Q: The target is a DUF4352 domain-containing protein from Streptomyces lavendulae.

Target sequence: MAEFAEVSAKFTVVVLAYSQPVEGPQPPDRATLGGDVWATVEVKVCNTEGKTFAVSQFPWSLAYEDGTRIKVTGLNGGDLPKPEFPSVGEAVRQGDCVRGKIPYPVPGDKRPARIVYAPEALQEPLDWVVPAS

Starting binder: HKRPELGPEISIKIKYTPEFRLNELRKQLEQFRKYWKHMENAKDYLKKLWKEIKRFENSKDEEIREEVKEMMEEVKEIYEEMKKESQ

Predicted structure:
Amino acid sequence: MAEFAEVSAKFTVVVLAYSQPVEGPQPPDRATLGGDVWATVEVKVCNTEGKTFAVSQFPWSLAYEDGTRIKVTGLNGGDLPKPEFPSVGEAVRQGDCVRGKIPYPVPGDKRPARIVYAPEALQEPLDWVVPAS
Amino acid sequence: HKRPELGPEISIKIKYTPEFRLNELRKQLEQFRKYWKHMENAKDYLKKLWKEIKRFENSKDEEIREEVKEMMEEVKEIYEEMKKESQ
Repeated sequence: MAEFAEVSAKFTVVVLAYSQPVEGPQPPDRATLGGDVWATVEVKVCNTEGKTFAVSQFPWSLAYEDGTRIKVTGLNGGDLPKPEFPSVGEAVRQGDCVRGKIPYPVPGDKRPARIVYAPEALQEPLDWVVPAS
Repeated sequence: HKRPELGPEISIKIKYTPEFRLNELRKQLEQFRKYWKHMENAKDYLKKLWKEIKRFENSKDEEIREEVKEMMEEVKEIYEEMKKESQ
């Protein structure tokens, strides 16, 4: 019922890590997925005040210096890295947090410049700088 | 030892509406239609989408009810397509 009305929520968000390449899983098929290695972003979202809201992988993307973006594919499970951040959605009640990894098929010879968080509710996206390696 | 390299924890205040959640679910469904043939757990993902969309079916807002109806029909279409692929 609360999900059928406008609600206010205060939450915290942090990017804990970026990893490329990810060891273990079968490499993505470049022809199908557009990348030849897996990368992950590990994130944590906490509901600190207000009504329950849902979190998912979808508002998270990678931004490259040339202006290209890589969005989630929805792929989860199998031998992809754990713990998984919810793919479709998970309700986060006040006082609760959700933490997990989001996989991306990326070009093996490039690193993204930024990790972008742009949920529908924000007019201004948030960015975290990916360190050069 | 990698947390400081990716920046601080950020506090956000938002207004969350059913339209925002449904719009995200619509986009997830579009992405799923594009990639489901390559997903090992495609059926479980689609069941989760159905469940999340269905939560809005009894909204007092007619536009939301109509959007949910359209999305659930699309889920059914994809499910039928998945059944054909398994035959």

Every structure and binding verdict here is predicted rather than measured.

Round 1 makes E24R and F56S. In the binder's first helix, E24 hydrogen-bonds to target S56 and rests on F58; in its second, F56 touches target F4. What is the predicted effect on binding?

A: Unfavourable: binding suffers. R24 reaches the backbone of target V88, while binder R21 loses its bond there, and S56 trades aromatic packing for a bond to target E3. Either mutation could be responsible.

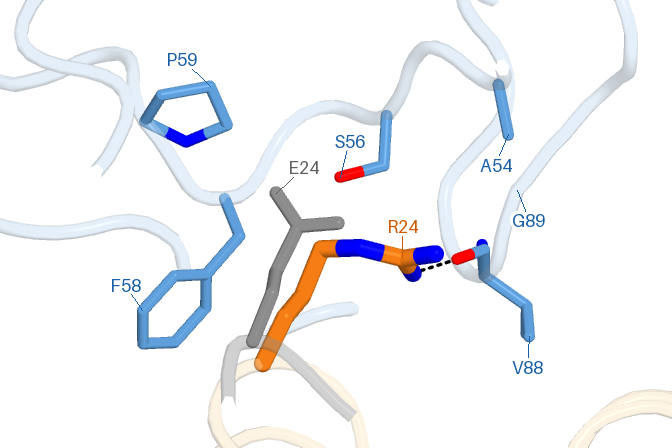
E24R near target S56, F58 and V88, with the old side chain gray, the new one orange and target residues blue. Here and below, any dashes link polar atoms that lie close in one sampled model; the text goes by what most predictions agree on, which may be fewer bonds.

Q: Round 2 tries Q28E and R55Q on the starting design. First-helix Q28 hydrogen-bonds to target S56 and the V88 backbone; second-helix R55 pairs with target E3. How does the prediction look?

A: Poor; binding deteriorates. The salt bridge goes, and E28 keeps S56 but loses V88. Glutamate cannot donate a hydrogen bond as glutamine does, which may matter.

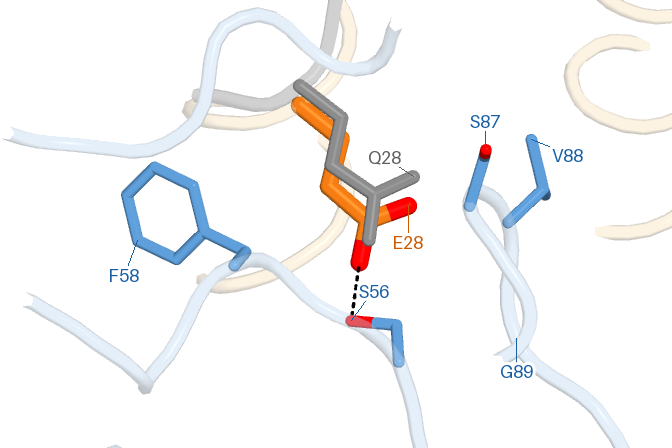
Q28E with target S56, F58 and V88.

Q: Round 3 brings E9A and N23K. Loop residue E9 hydrogen-bonds to target T12, and first-helix N23 to target E120. Should this variant bind worse?

A: No, it is predicted to bind about the same. A9 touches target V14 and K23 still meets E120, so both lost bonds appear dispensable.

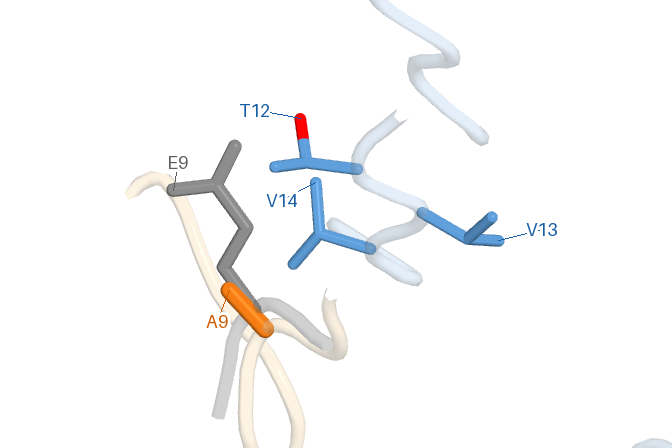
E9A with target T12, V13 and V14.

Q: Round 4 has L6Y and P18L. Loop residue L6 lies against target V15, A17 and P131; first-helix P18 touches target A5. Favourable or unfavourable?

A: Neither; it is predicted to be neutral. Y6 adds a bond to the backbone of target Y18 and L18 meets target E3, without evident benefit.

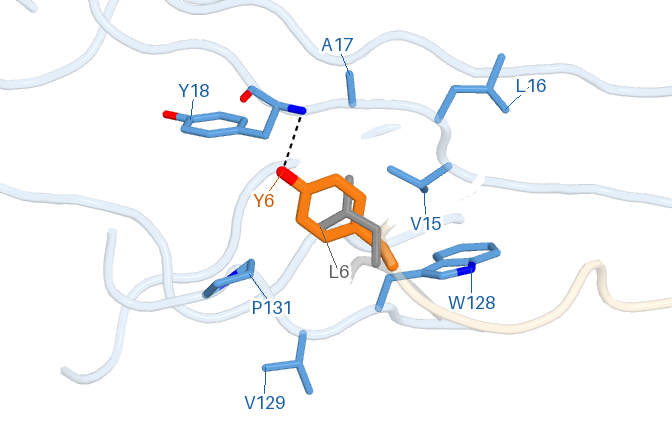
L6Y with target V15, A17, Y18 and P131.

Q: Round 5 makes P8E and Y45K. Loop residue P8 grazes target V13, V14 and W128; second-helix Y45 rests on target G74, S87 and V88. What effect is expected?

A: Favourable: predicted binding improves, and this becomes the working design. E8 bonds through its backbone to target W128, K45 bonds to target G74 and N76, and binder R3 pairs with target D127. Removing proline frees a backbone NH and lysine suits a polar loop, so either could help.

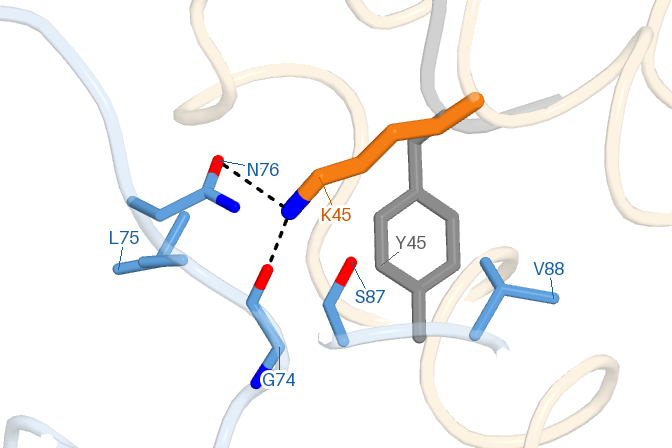
Y45K with target G74, N76, S87 and V88.

Q: Round 6 tries Y16F and Q31S. Strand residue Y16 contacts target V7 and F53; first-helix Q31 bonds to the backbone of target V72. How do they look?

A: Unremarkable, with predicted binding unchanged. F16 sits against target F11 and F53, while S31 finds the backbone of target T73, perhaps a fair substitute.

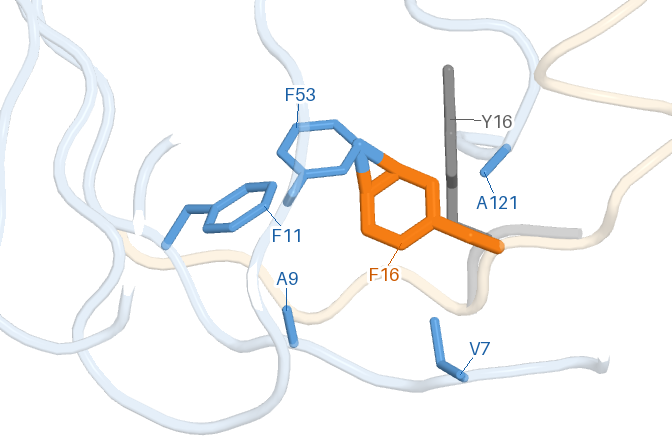
Y16F with target V7, F11 and F53.

Q: Round 7 brings R3N and E8Q. First-strand R3 pairs with target D127 near R114, and E8 bonds to target W128. Is weaker binding expected?

A: No, about the same as the working design. Q8 keeps the backbone bond, which needs no charge. N3 gives up the salt bridge, possibly offset by relief from repulsion with target R114.

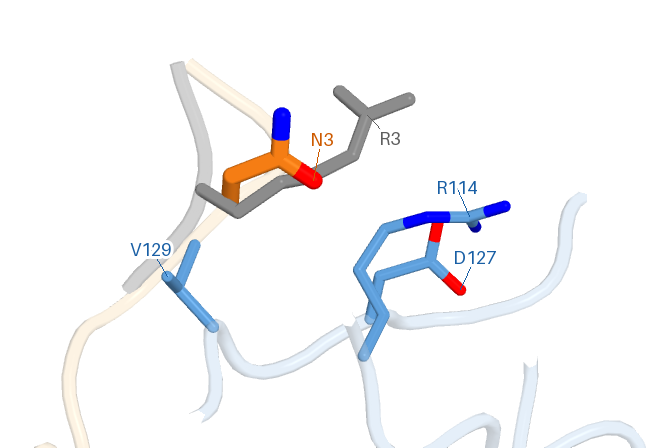
R3N with target R114, D127 and V129.

Q: Round 8 has L6E and S11Y. L6 covers target V15, A17 and P131; strand residue S11 hardly reaches target F11 and T12. Does the prediction call this favourable or unfavourable?

A: Neither. The binder shifts, E6 makes a backbone bond to target W128, and Y11 meets target S8 and K10. The binder's N-terminal stretch seems adaptable.

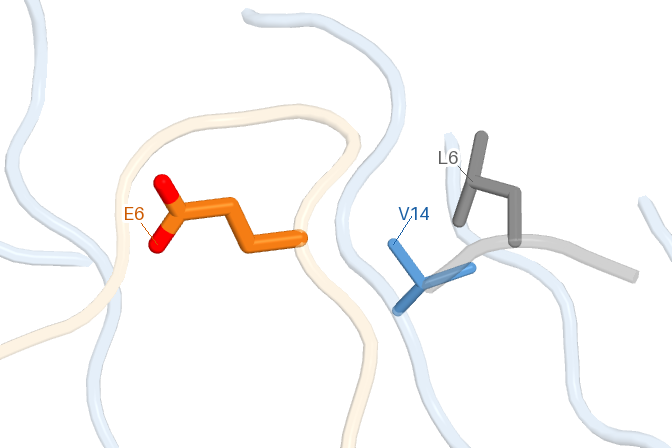
L6E near target V14, with the old binder laid onto the new pose.

Q: Round 9 combines S11Y with I14F. S11 makes little contact, while strand residue I14 touches target F11 and A121. How is predicted binding affected?

A: It is unaltered. Y11 rests on target K10, and F14 keeps its backbone pairing with target A9 while reaching P119. Extra bulk apparently fits but buys nothing.

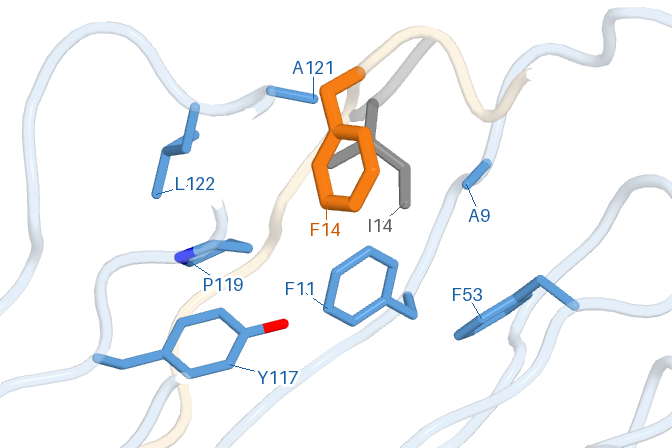
I14F with target A9, F11, P119 and A121.

Q: Round 10 makes R21L and E24I in the first helix. In the current model, R21 only brushes target A54, V88 and G89, and E24 brushes target E120. What is the outlook?

A: Very poor; predicted binding deteriorates sharply, and no reliable bound arrangement emerges. Such light contacts don't explain it, though both residues hydrogen-bond to the target in the starting model, which these hydrophobic side chains could not do.

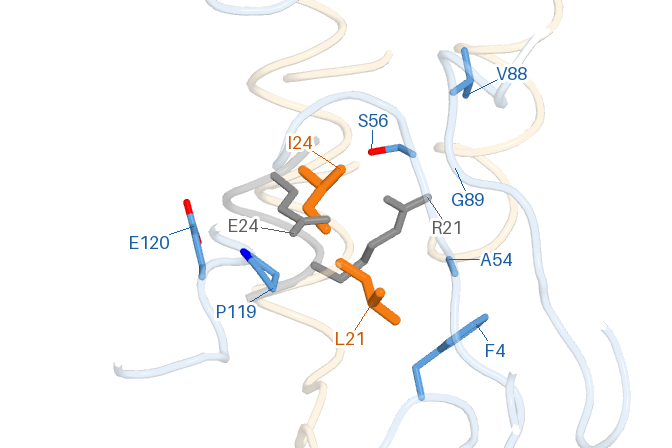
R21L and E24I with target A54, S56, V88 and E120.

Q: Round 11 tries E24L and Q31E. E24 skims target E120, and Q31 bonds to the backbone of target V72. Should this bind worse?

A: Yes, far worse in the prediction, again without a trustworthy placement. A hydrophobic residue at 24 is common to both collapses, but E31 may also clash electrostatically with a backbone carbonyl.

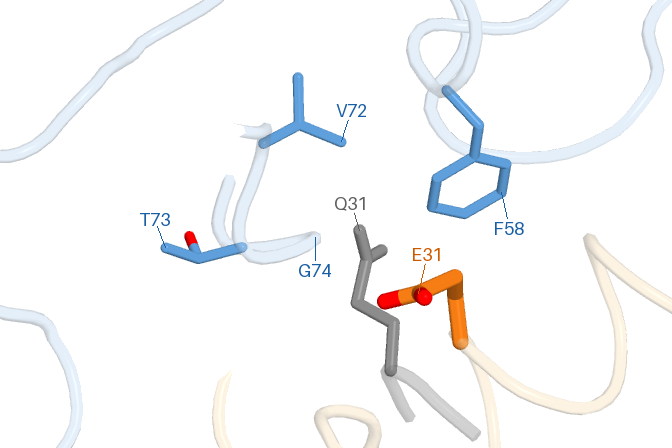
Q31E with target F58, V72 and T73.

Q: Round 12 brings I12W and K45L. Strand residue I12 nestles against target F11, V13 and L126; K45 bonds to target G74 and N76. Favourable or unfavourable?

A: Unfavourable, as modelled. W12 touches target F11 and L122 but loses V13 and L126, and L45 forfeits both hydrogen bonds. An oversized ring, lost polarity or both may be the cause.

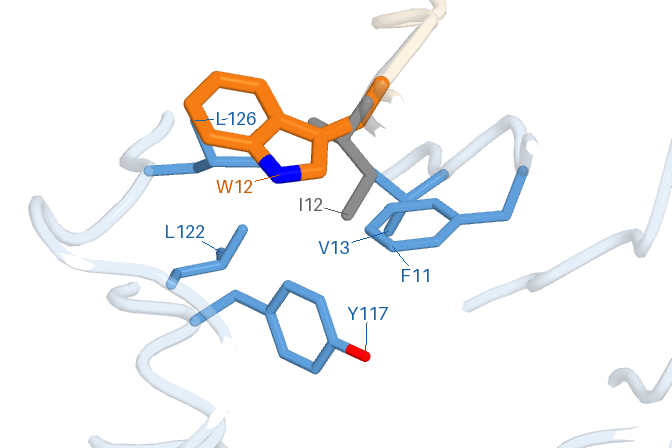
I12W with target F11, V13, L122 and L126.

Q: Round 13 has P4A and I14A. First-strand P4 pairs its backbone with target V129 and touches D127 and W128; I14 touches target F11 and A121. What is the computed effect?

A: Favourable: binding improves, and both mutations join the working design. A4 adds a backbone bond to target D127, plausibly because alanine has the NH that proline lacks. A14 keeps its pairing with target A9 but sheds packing, so its contacts suggest no gain.

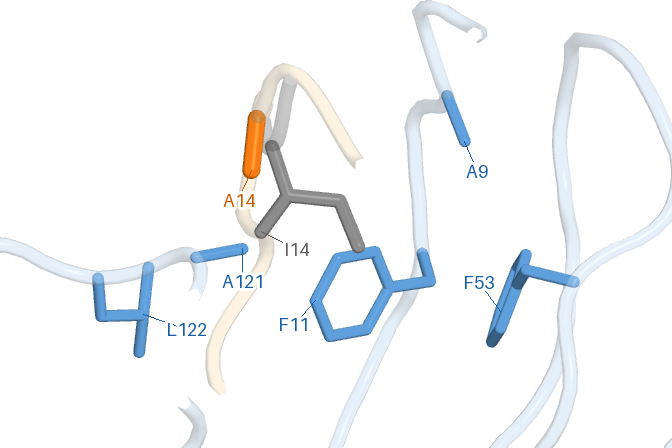
I14A with target A9, F11 and A121.

Q: Round 14 makes Y16Q and Q31L. Y16 contacts target V7 and F53; Q31 bonds to target V72 and touches T73. How do these look?

A: Unremarkable; predicted binding holds steady. Q16 adds a bond to the backbone of target A54, while L31 loses its bond but still touches V72 and T73. Gain and loss may cancel, or both sites may be tolerant.

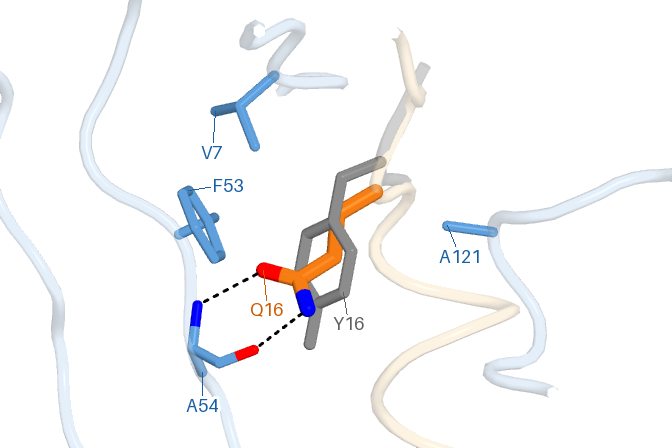
Y16Q with target V7, F53 and A54.

Q: Round 15 pairs I10V with Y16F. Strand residue I10 lies on target L126 and W128, and Y16 on target V7 and F53. Should binding be worse?

A: No, it is predicted to be better, and both are carried forward. V10 keeps the same contacts, and F16 adds target F11 and A121. Dropping the hydroxyl may suit this hydrophobic patch, but Y16F brought no gain alongside Q31S, so the credit is uncertain.

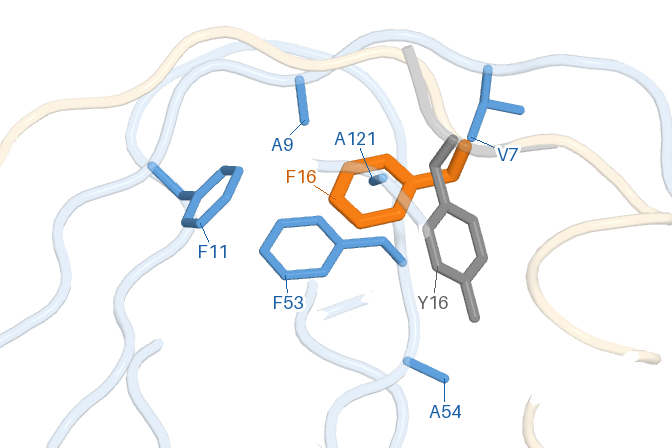
Y16F with target V7, F11, F53 and A121.

Q: Round 16 tries K2I and Q28E. First-strand K2 grazes target D127; Q28 bonds to target S56 and V88 and rests on F58. Favourable or unfavourable?

A: Unfavourable in the prediction. I2 stays peripheral, and E28 keeps only S56. As in round 2, binder R21 and E24 also lose their bonds to target V88 and S56, suggesting that Q28 supports a shared network.

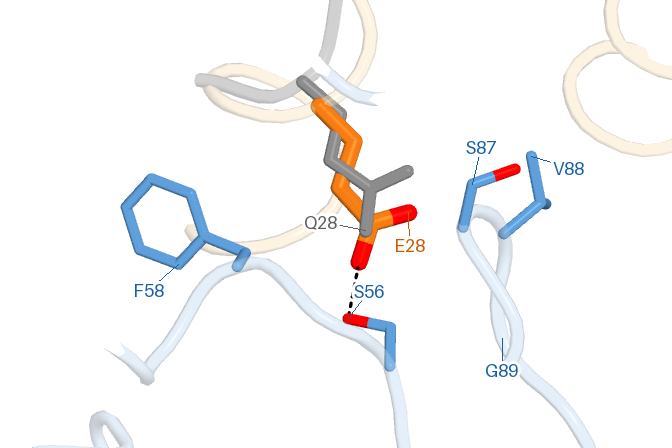
Q28E with target S56, F58 and V88.

Q: Which design is best overall?

A: That of round 15, carrying P4A, P8E, I10V, I14A, Y16F and Y45K. It is predicted to bind far better than the start.

Final binder: HKRAELGEEVSIKAKFTPEFRLNELRKQLEQFRKYWKHMENAKDKLKKLWKEIKRFENSKDEEIREEVKEMMEEVKEIYEEMKKESQ

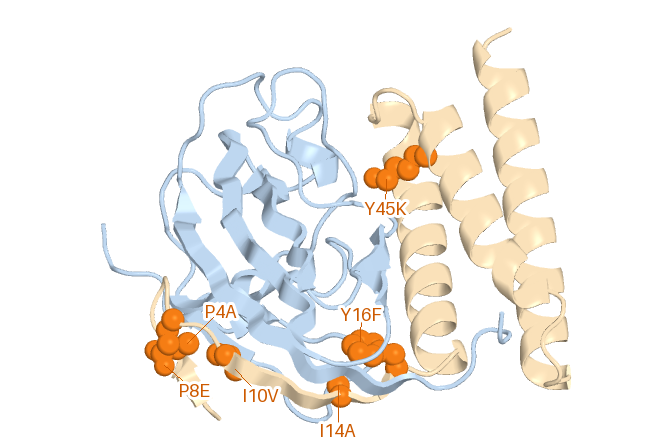
The final complex, with the target pale blue, the binder pale orange and side chains that differ from the start as orange spheres.

Q: What does this target want from a binder?

A: The predictions favour backbone pairing along the target's strands: binder 10, 12, 14 and 16 with target V13, F11, A9 and V7, and binder 4 with target D127 and V129. They favour modest hydrophobic side chains at 10, 12 and 14, phenylalanine at 16, and no proline at 4 or 8.

On the helices, they favour polar residues facing the target's loops: R21, E24 and Q28 around target S56, F58 and V88, and lysine at 45 near target G74. Binder positions 3, 6, 9, 11, 18 and 23 look permissive.

They argue against replacing E24, especially with a hydrophobic residue, and against glutamate at 28. Tryptophan at 12, leucine at 21 or 45 and glutamate at 31 are more tentative warnings. Since mutations always come in pairs, each preference remains an inference.